Substitutions in a nanobody against ribonuclease VapC

The target is bacterial ribonuclease VapC: MFLLDTNIVSELRKIRPHGAVVAWIESVADADLHLSAVTLGEIQAGIEITRDQDVIKAVEIEVWADQASATYNVLPMDASTFRVWAKLMHRQSNTVYEDAMIAATAIVHKLTVVTRNTRDFERFNVPLFNPFGD

The starting nanobody, numbered sequentially along its chain, is: QVQLQESGGGLVQPGGSLRLSCAASGSISSKNIYGWYRQVPGKERELVATILPTGRTKFADSARGRFTISRGNAKNTVYLQMNNLKPEDTAVYYCWSEHVLVPNIETWGQGTQVTVSS

Folding the sequences together gives this model.
Amino acid sequence: MFLLDTNIVSELRKIRPHGAVVAWIESVADADLHLSAVTLGEIQAGIEITRDQDVIKAVEIEVWADQASATYNVLPMDASTFRVWAKLMHRQSNTVYEDAMIAATAIVHKLTVVTRNTRDFERFNVPLFNPFGD
Amino acid sequence: QVQLQESGGGLVQPGGSLRLSCAASGSISSKNIYGWYRQVPGKERELVATILPTGRTKFADSARGRFTISRGNAKNTVYLQMNNLKPEDTAVYYCWSEHVLVPNIETWGQGTQVTVSS
Repeated sequence: MFLLDTNIVSELRKIRPHGAVVAWIESVADADLHLSAVTLGEIQAGIEITRDQDVIKAVEIEVWADQASATYNVLPMDASTFRVWAKLMHRQSNTVYEDAMIAATAIVHKLTVVTRNTRDFERFNVPLFNPFGD
Repeated sequence: QVQLQESGGGLVQPGGSLRLSCAASGSISSKNIYGWYRQVPGKERELVATILPTGRTKFADSARGRFTISRGNAKNTVYLQMNNLKPEDTAVYYCWSEHVLVPNIETWGQGTQVTVSS
């Protein structure tokens, strides 16, 4: 099954999300869709930046995040996942550290990472799927 | 695109009950959230209750304990049972639906008036 990268979740939240991504998400059973706790953390960080400028918008995003996390499988990172993450991070820049957390989660749970940035994930040797088709 | 039609509004005395219905038609997604909002003239719409695709429900504080929300999946209908109604519950009630992951795919009904008055 599938683990959504943060960029897919961000795409779905756009005013006019890419039609291929929406069609793909509709074609997948809810039981096969997974979110990472890392993605929810990244979303919350964005919510806090938004709250400094637009409290109403920040609340809207928070409600969405609560509903998504109540509906789908949100995968935590336990000690074994962090050990996989540390192995993936060996000789890597800290700029990929969230991507490596998502990749480690996918490895531990045997999931395909869904992302537009397949090049960025190739270094981690995880199954990849790009719903944009590019 | 889903289309929503409300029914069941009307005039009721304080302490009374009403049951609102929302019929969904068109392109219905299994990933949709359904809910009810209400609006008093001159104020913003406020959430009353939601039901997730999982069946999990949430209520605004003003509704908790008095209202229930349910879904008749075979009929694509969402119900709001409103008990112990108060004058402050007077509003236009809107059925609402939105995709869990794609929040800009949302639909509103046209609204049904609920008036709580003696």

All structures and binding effects here are computed predictions, not experimental measurements.

If we change binder lysine 31 to arginine, predicted binding stays about flat. This CDR1 residue keeps its salt bridge to target Asp30, but trades hydrogen bonds to the backbone of Ile25 and Val28 for packing against Thr71 and Tyr72. Gains and losses here and elsewhere seem to cancel, and the starting design remains the current lead.

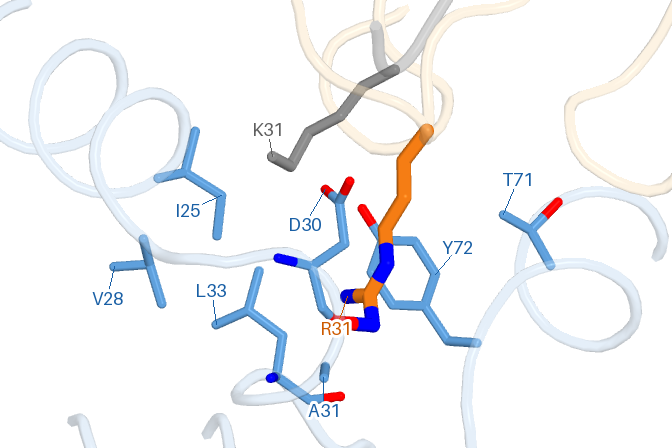
Lysine 31 (gray, old) to arginine (orange, new), with target residues in blue, including Ile25, Val28, Asp30, Thr71 and Tyr72. Throughout, dashed lines are the polar contacts of just the one model drawn; the text follows the consensus of the predictions, so the two can differ.

Consider proline 53 to methionine with arginine 56 to leucine, both in CDR2. The pair hurts predicted binding and is dropped. Pro53 rests against target Thr71, while Arg56 only grazes Ala70. The variant cannot be placed reliably, so contacts do not tell us which substitution is responsible.

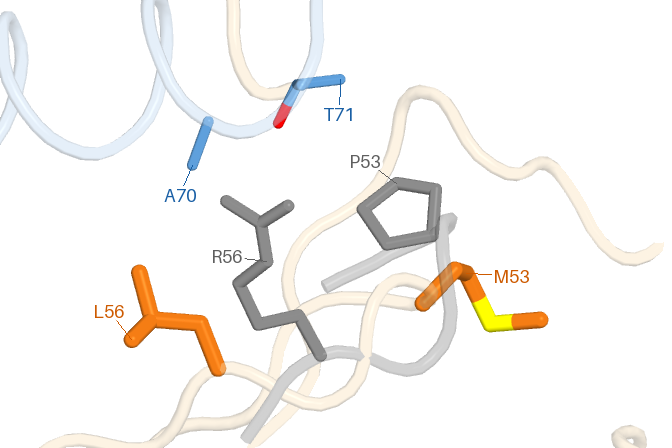
Proline 53 to methionine and arginine 56 to leucine, with target Ala70 and Thr71.

Introduced into CDR3, leucine 101 to glycine with proline 103 to lysine is a large setback for modelled binding. Leu101 lies against target Leu12, Ile25 and Tyr72, and Pro103 against target Arg13 and Trp64. No dependable pose emerges, but removing a hydrophobic side chain while loosening the loop is plausibly costly.

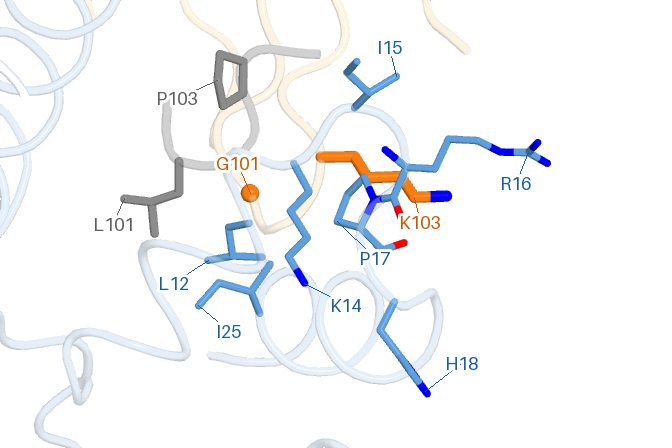
Leucine 101 to glycine and proline 103 to lysine, laid onto the earlier pose, with target Leu12, Lys14 and Ile25.

Following serine 29 to glutamine, valine 102 to glutamate and asparagine 104 to phenylalanine, predicted binding is sharply reduced. In the current lead, Ser29 hydrogen-bonds to target Glu26, Val102 contacts Leu12, and Asn104 bonds to the target backbone at Arg13 and Lys14. A charge beside leucine may be unwelcome, though the new arrangement is uncertain.

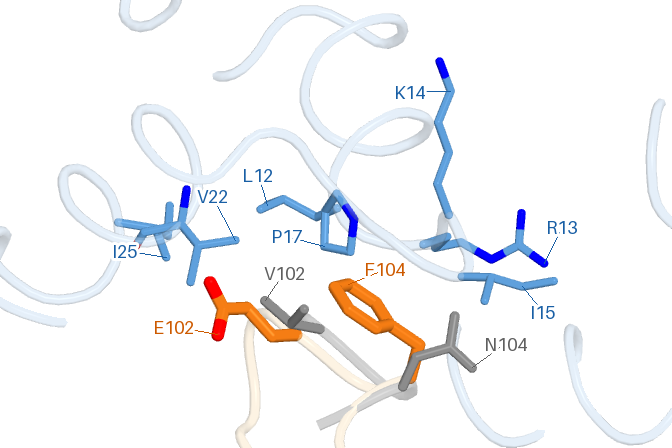
Valine 102 to glutamate and asparagine 104 to phenylalanine, laid onto the earlier pose, with target Leu12, Arg13, Lys14 and Ile15.

Carrying isoleucine 33 to valine and proline 103 to phenylalanine, the binder is expected to attach less firmly. One substitution shortens the CDR1 side chain against target Gln67; the other adds bulk where proline meets Arg13 and Trp64. Either could contribute, and the resulting contacts are unresolved.

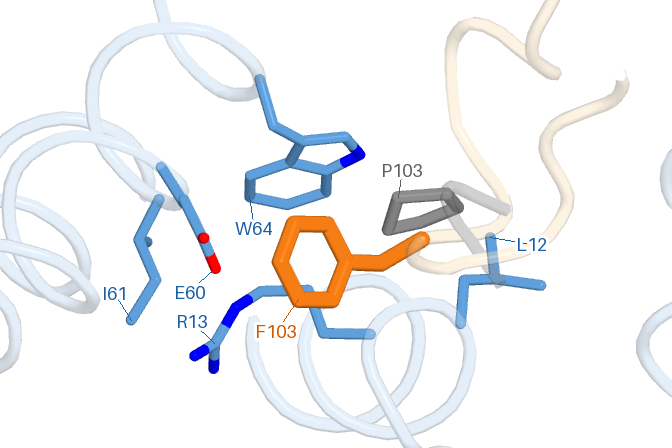
Proline 103 to phenylalanine, with target Leu12, Arg13 and Trp64.

As a variant of the current lead, leucine 101 to isoleucine is a far weaker binder in the prediction. Besides its hydrophobic packing, Leu101 makes a backbone hydrogen bond to target Trp64. Isoleucine is similarly greasy but branches nearer the backbone, and it yields no convincing pose. This suggests that the site selects for shape as well as hydrophobicity.

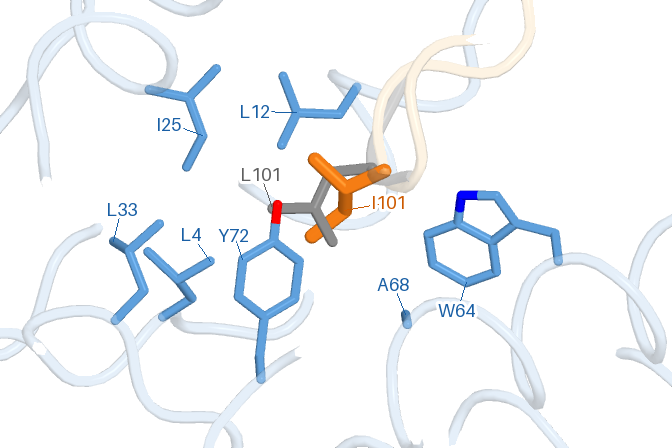
Leucine 101 to isoleucine, with target Leu12, Ile25, Trp64 and Tyr72.

If we combine isoleucine 33 to tryptophan, leucine 101 to phenylalanine and proline 103 to isoleucine, computed binding falls steeply. All three enlarge side chains already lying against the target. Crowding is a reasonable guess, without a reliable structure to confirm it. The starting design still leads.

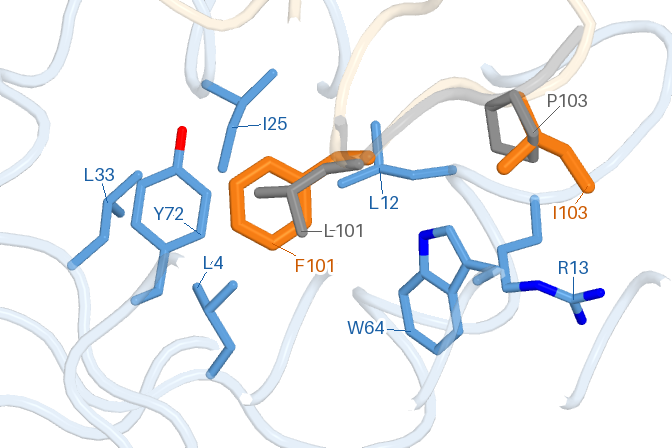
Leucine 101 to phenylalanine and proline 103 to isoleucine, with target Leu12, Arg13, Trp64 and Tyr72.

Take asparagine 32 to tyrosine, in CDR1. It helps predicted binding. Asn32 has no stable partner, whereas the longer tyrosine hydrogen-bonds to target Glu26, which loses its bond to binder Ser29. Binder Ser30 also gains a hydrogen bond to target Asp30, so the benefit may involve the whole loop resettling. This becomes the current lead.

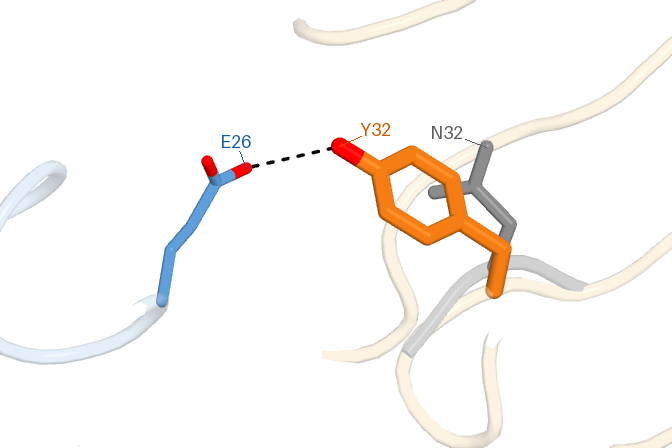
Asparagine 32 to tyrosine, with target Glu26.

Introduced into this binder, threonine 54 to valine is roughly neutral for modelled binding. Both residues merely brush target Ala70 and Thr71 from CDR2, so exchanging a hydroxyl for a methyl probably matters little. Threonine stays.

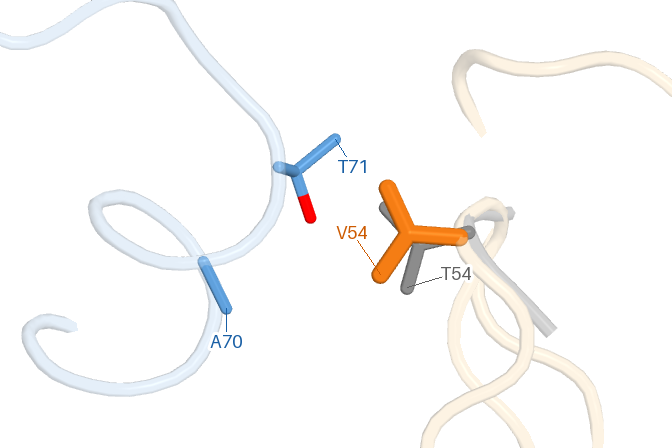
Threonine 54 to valine, with target Ala70 and Thr71.

After lysine 31 to glutamate, tyrosine 32 to phenylalanine and leucine 52 to proline, predicted binding is greatly reduced. The pose is uncertain, but each change has a possible cost. Glutamate would repel target Asp30, phenylalanine lacks the hydroxyl for Glu26, and proline replaces the leucine resting on Gln67.

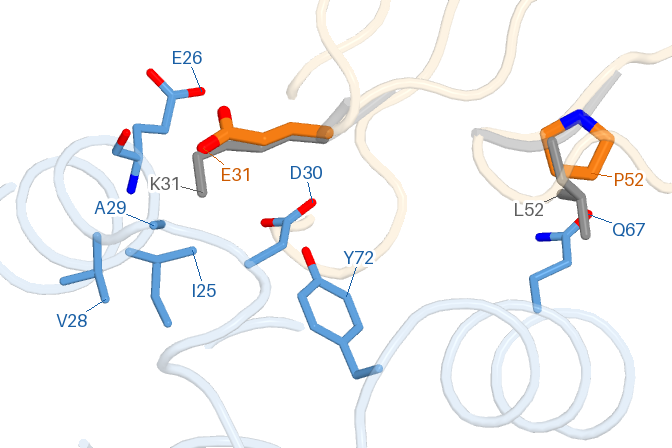
Lysine 31 to glutamate and leucine 52 to proline, laid onto the earlier pose, with target Glu26, Asp30 and Gln67.

With isoleucine 33 to aspartate and proline 103 to phenylalanine, the binder is expected to attach much less firmly, and its placement is unclear. Phe103 did less damage alongside Val33, hinting that a carboxylate is a poor substitute for nonpolar packing on target Gln67. That earlier variant lacked Tyr32, however.

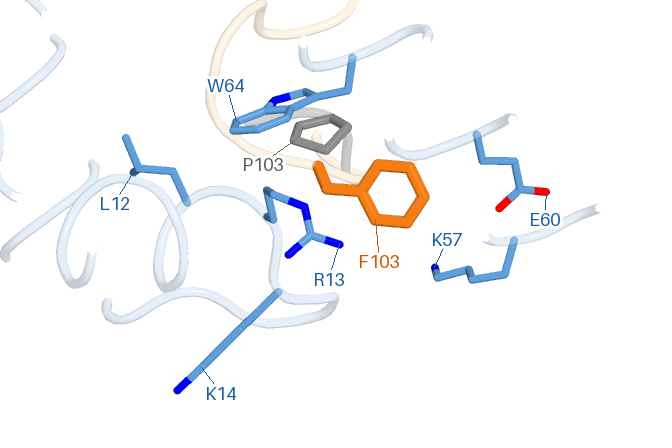
Proline 103 to phenylalanine, with target Arg13, Glu60 and Trp64.

The variant combining lysine 31 to arginine, threonine 54 to valine and glutamate 98 to arginine is predicted to be a stronger binder. Arg31 retains the salt bridge to target Asp30 and the bonds to the Ile25 and Val28 backbone, adding another at Glu26, as suits a group with several hydrogen-bond donors. In CDR3, Arg98 hydrogen-bonds to target Gln67, which glutamate hardly reached. Val54 remains peripheral. Arg31 and Val54 were each neutral alone, which points toward Arg98, but Arg31 now sits differently and may contribute. All three enter the current lead.

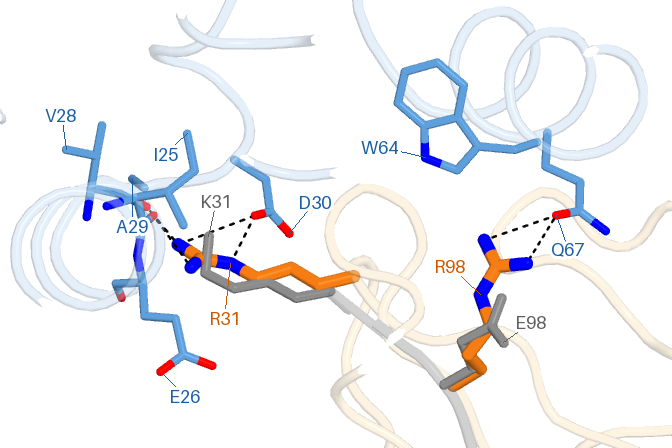
Lysine 31 to arginine and glutamate 98 to arginine, with target Ile25, Glu26, Val28, Asp30 and Gln67.

If we apply arginine 56 to threonine and valine 102 to isoleucine, computed binding stays about level. Arg56 by now forms a salt bridge with target Asp66, which threonine loses. Ile102 keeps the contact with target Leu12 and extends to Val22. The effects may offset each other, and the pair is not adopted.

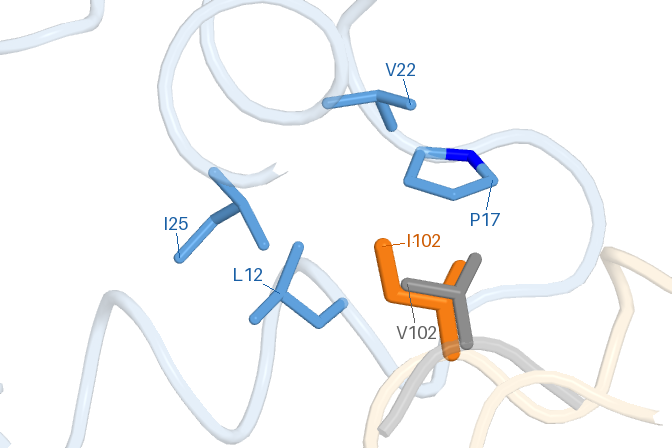
Valine 102 to isoleucine, with target Leu12 and Val22.

Now consider tyrosine 32 to serine, isoleucine 33 to phenylalanine and arginine 98 to methionine. Together they badly hurt predicted binding, leaving no trustworthy pose. Tyr32 only skims target Glu26 in the current lead, so the trouble may lie around Gln67, where methionine cannot reproduce arginine's hydrogen bond and phenylalanine adds bulk.

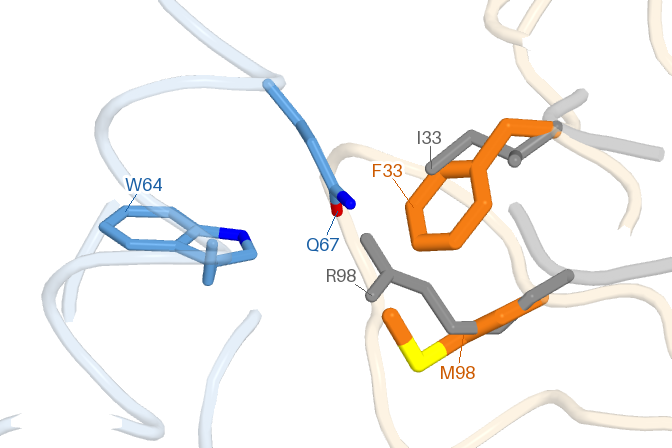
Isoleucine 33 to phenylalanine and arginine 98 to methionine, with target Trp64 and Gln67.

Introduced into the current lead, valine 54 to threonine is essentially neutral for predicted binding. Contact with target Ala70 and Thr71 stays marginal, indicating that valine contributed little to the earlier gain. Val54 is retained.

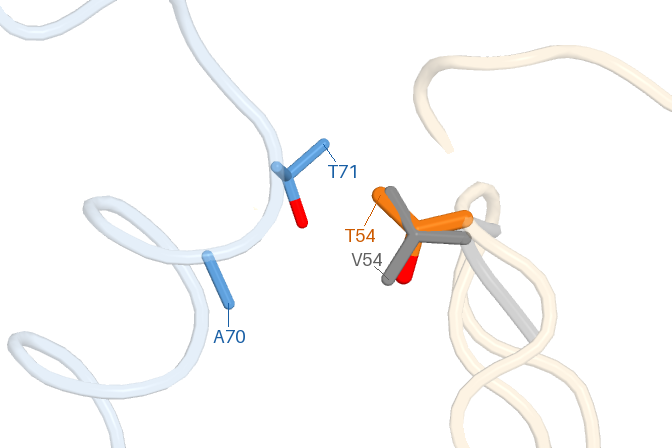
Valine 54 to threonine, with target Ala70 and Thr71.

Following valine 102 to isoleucine and asparagine 104 to serine, modelled binding is enhanced. Ile102 again spans target Leu12 and Val22, this time with binder Arg56 intact. Ser104 gives up asparagine's hydrogen bonds to the target backbone, here at Lys14 and Ile15, and keeps only glancing contact. The extra hydrophobic packing is the likelier explanation, although neither substitution is tested alone. Both are kept.

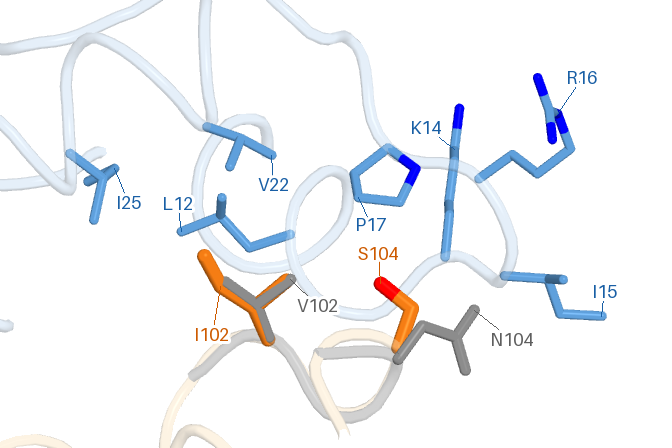
Valine 102 to isoleucine and asparagine 104 to serine, with target Leu12, Lys14, Ile15 and Val22.

The best design overall carries Arg31, Tyr32, Val54, Arg98, Ile102 and Ser104. It is predicted to bind far better than the starting nanobody, with moderate confidence in its interface. Its sequence is: QVQLQESGGGLVQPGGSLRLSCAASGSISSRYIYGWYRQVPGKERELVATILPVGRTKFADSARGRFTISRGNAKNTVYLQMNNLKPEDTAVYYCWSRHVLIPSIETWGQGTQVTVSS

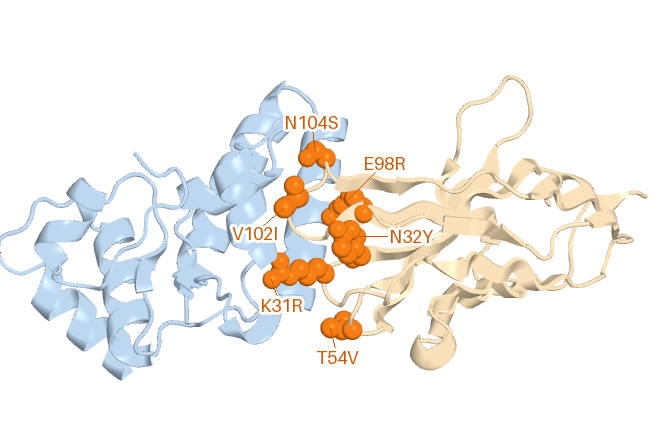
The final complex, with the target pale blue, the binder pale orange and the substituted side chains as orange spheres.

Against VapC, the predictions favor a closely fitted hydrophobic CDR3. Binder Val100 meets target Ala68, Thr71 and Tyr72, binder Leu101 meets Leu12 and Tyr72, and both make backbone hydrogen bonds to Trp64. An isoleucine at 102 reaches target Leu12 and Val22, and a proline at 103 rests on Arg13 and Trp64.

Around that core, they favor hydrogen-bond donors and positive charge: Ser30 and a basic residue at 31 for target Asp30, Tyr32 near target Glu26, Arg56 for target Asp66, and Arg98 for target Gln67, where binder Ile33 and Leu52 also pack. Position 54 accepts threonine or valine, and 104 can be small. The clearest thing to avoid is replacing Leu101, even with isoleucine. On the less direct evidence of combined substitutions, the predictions also disfavor replacing Ile33 or Pro103, and placing acidic residues at 31, 33 or 102.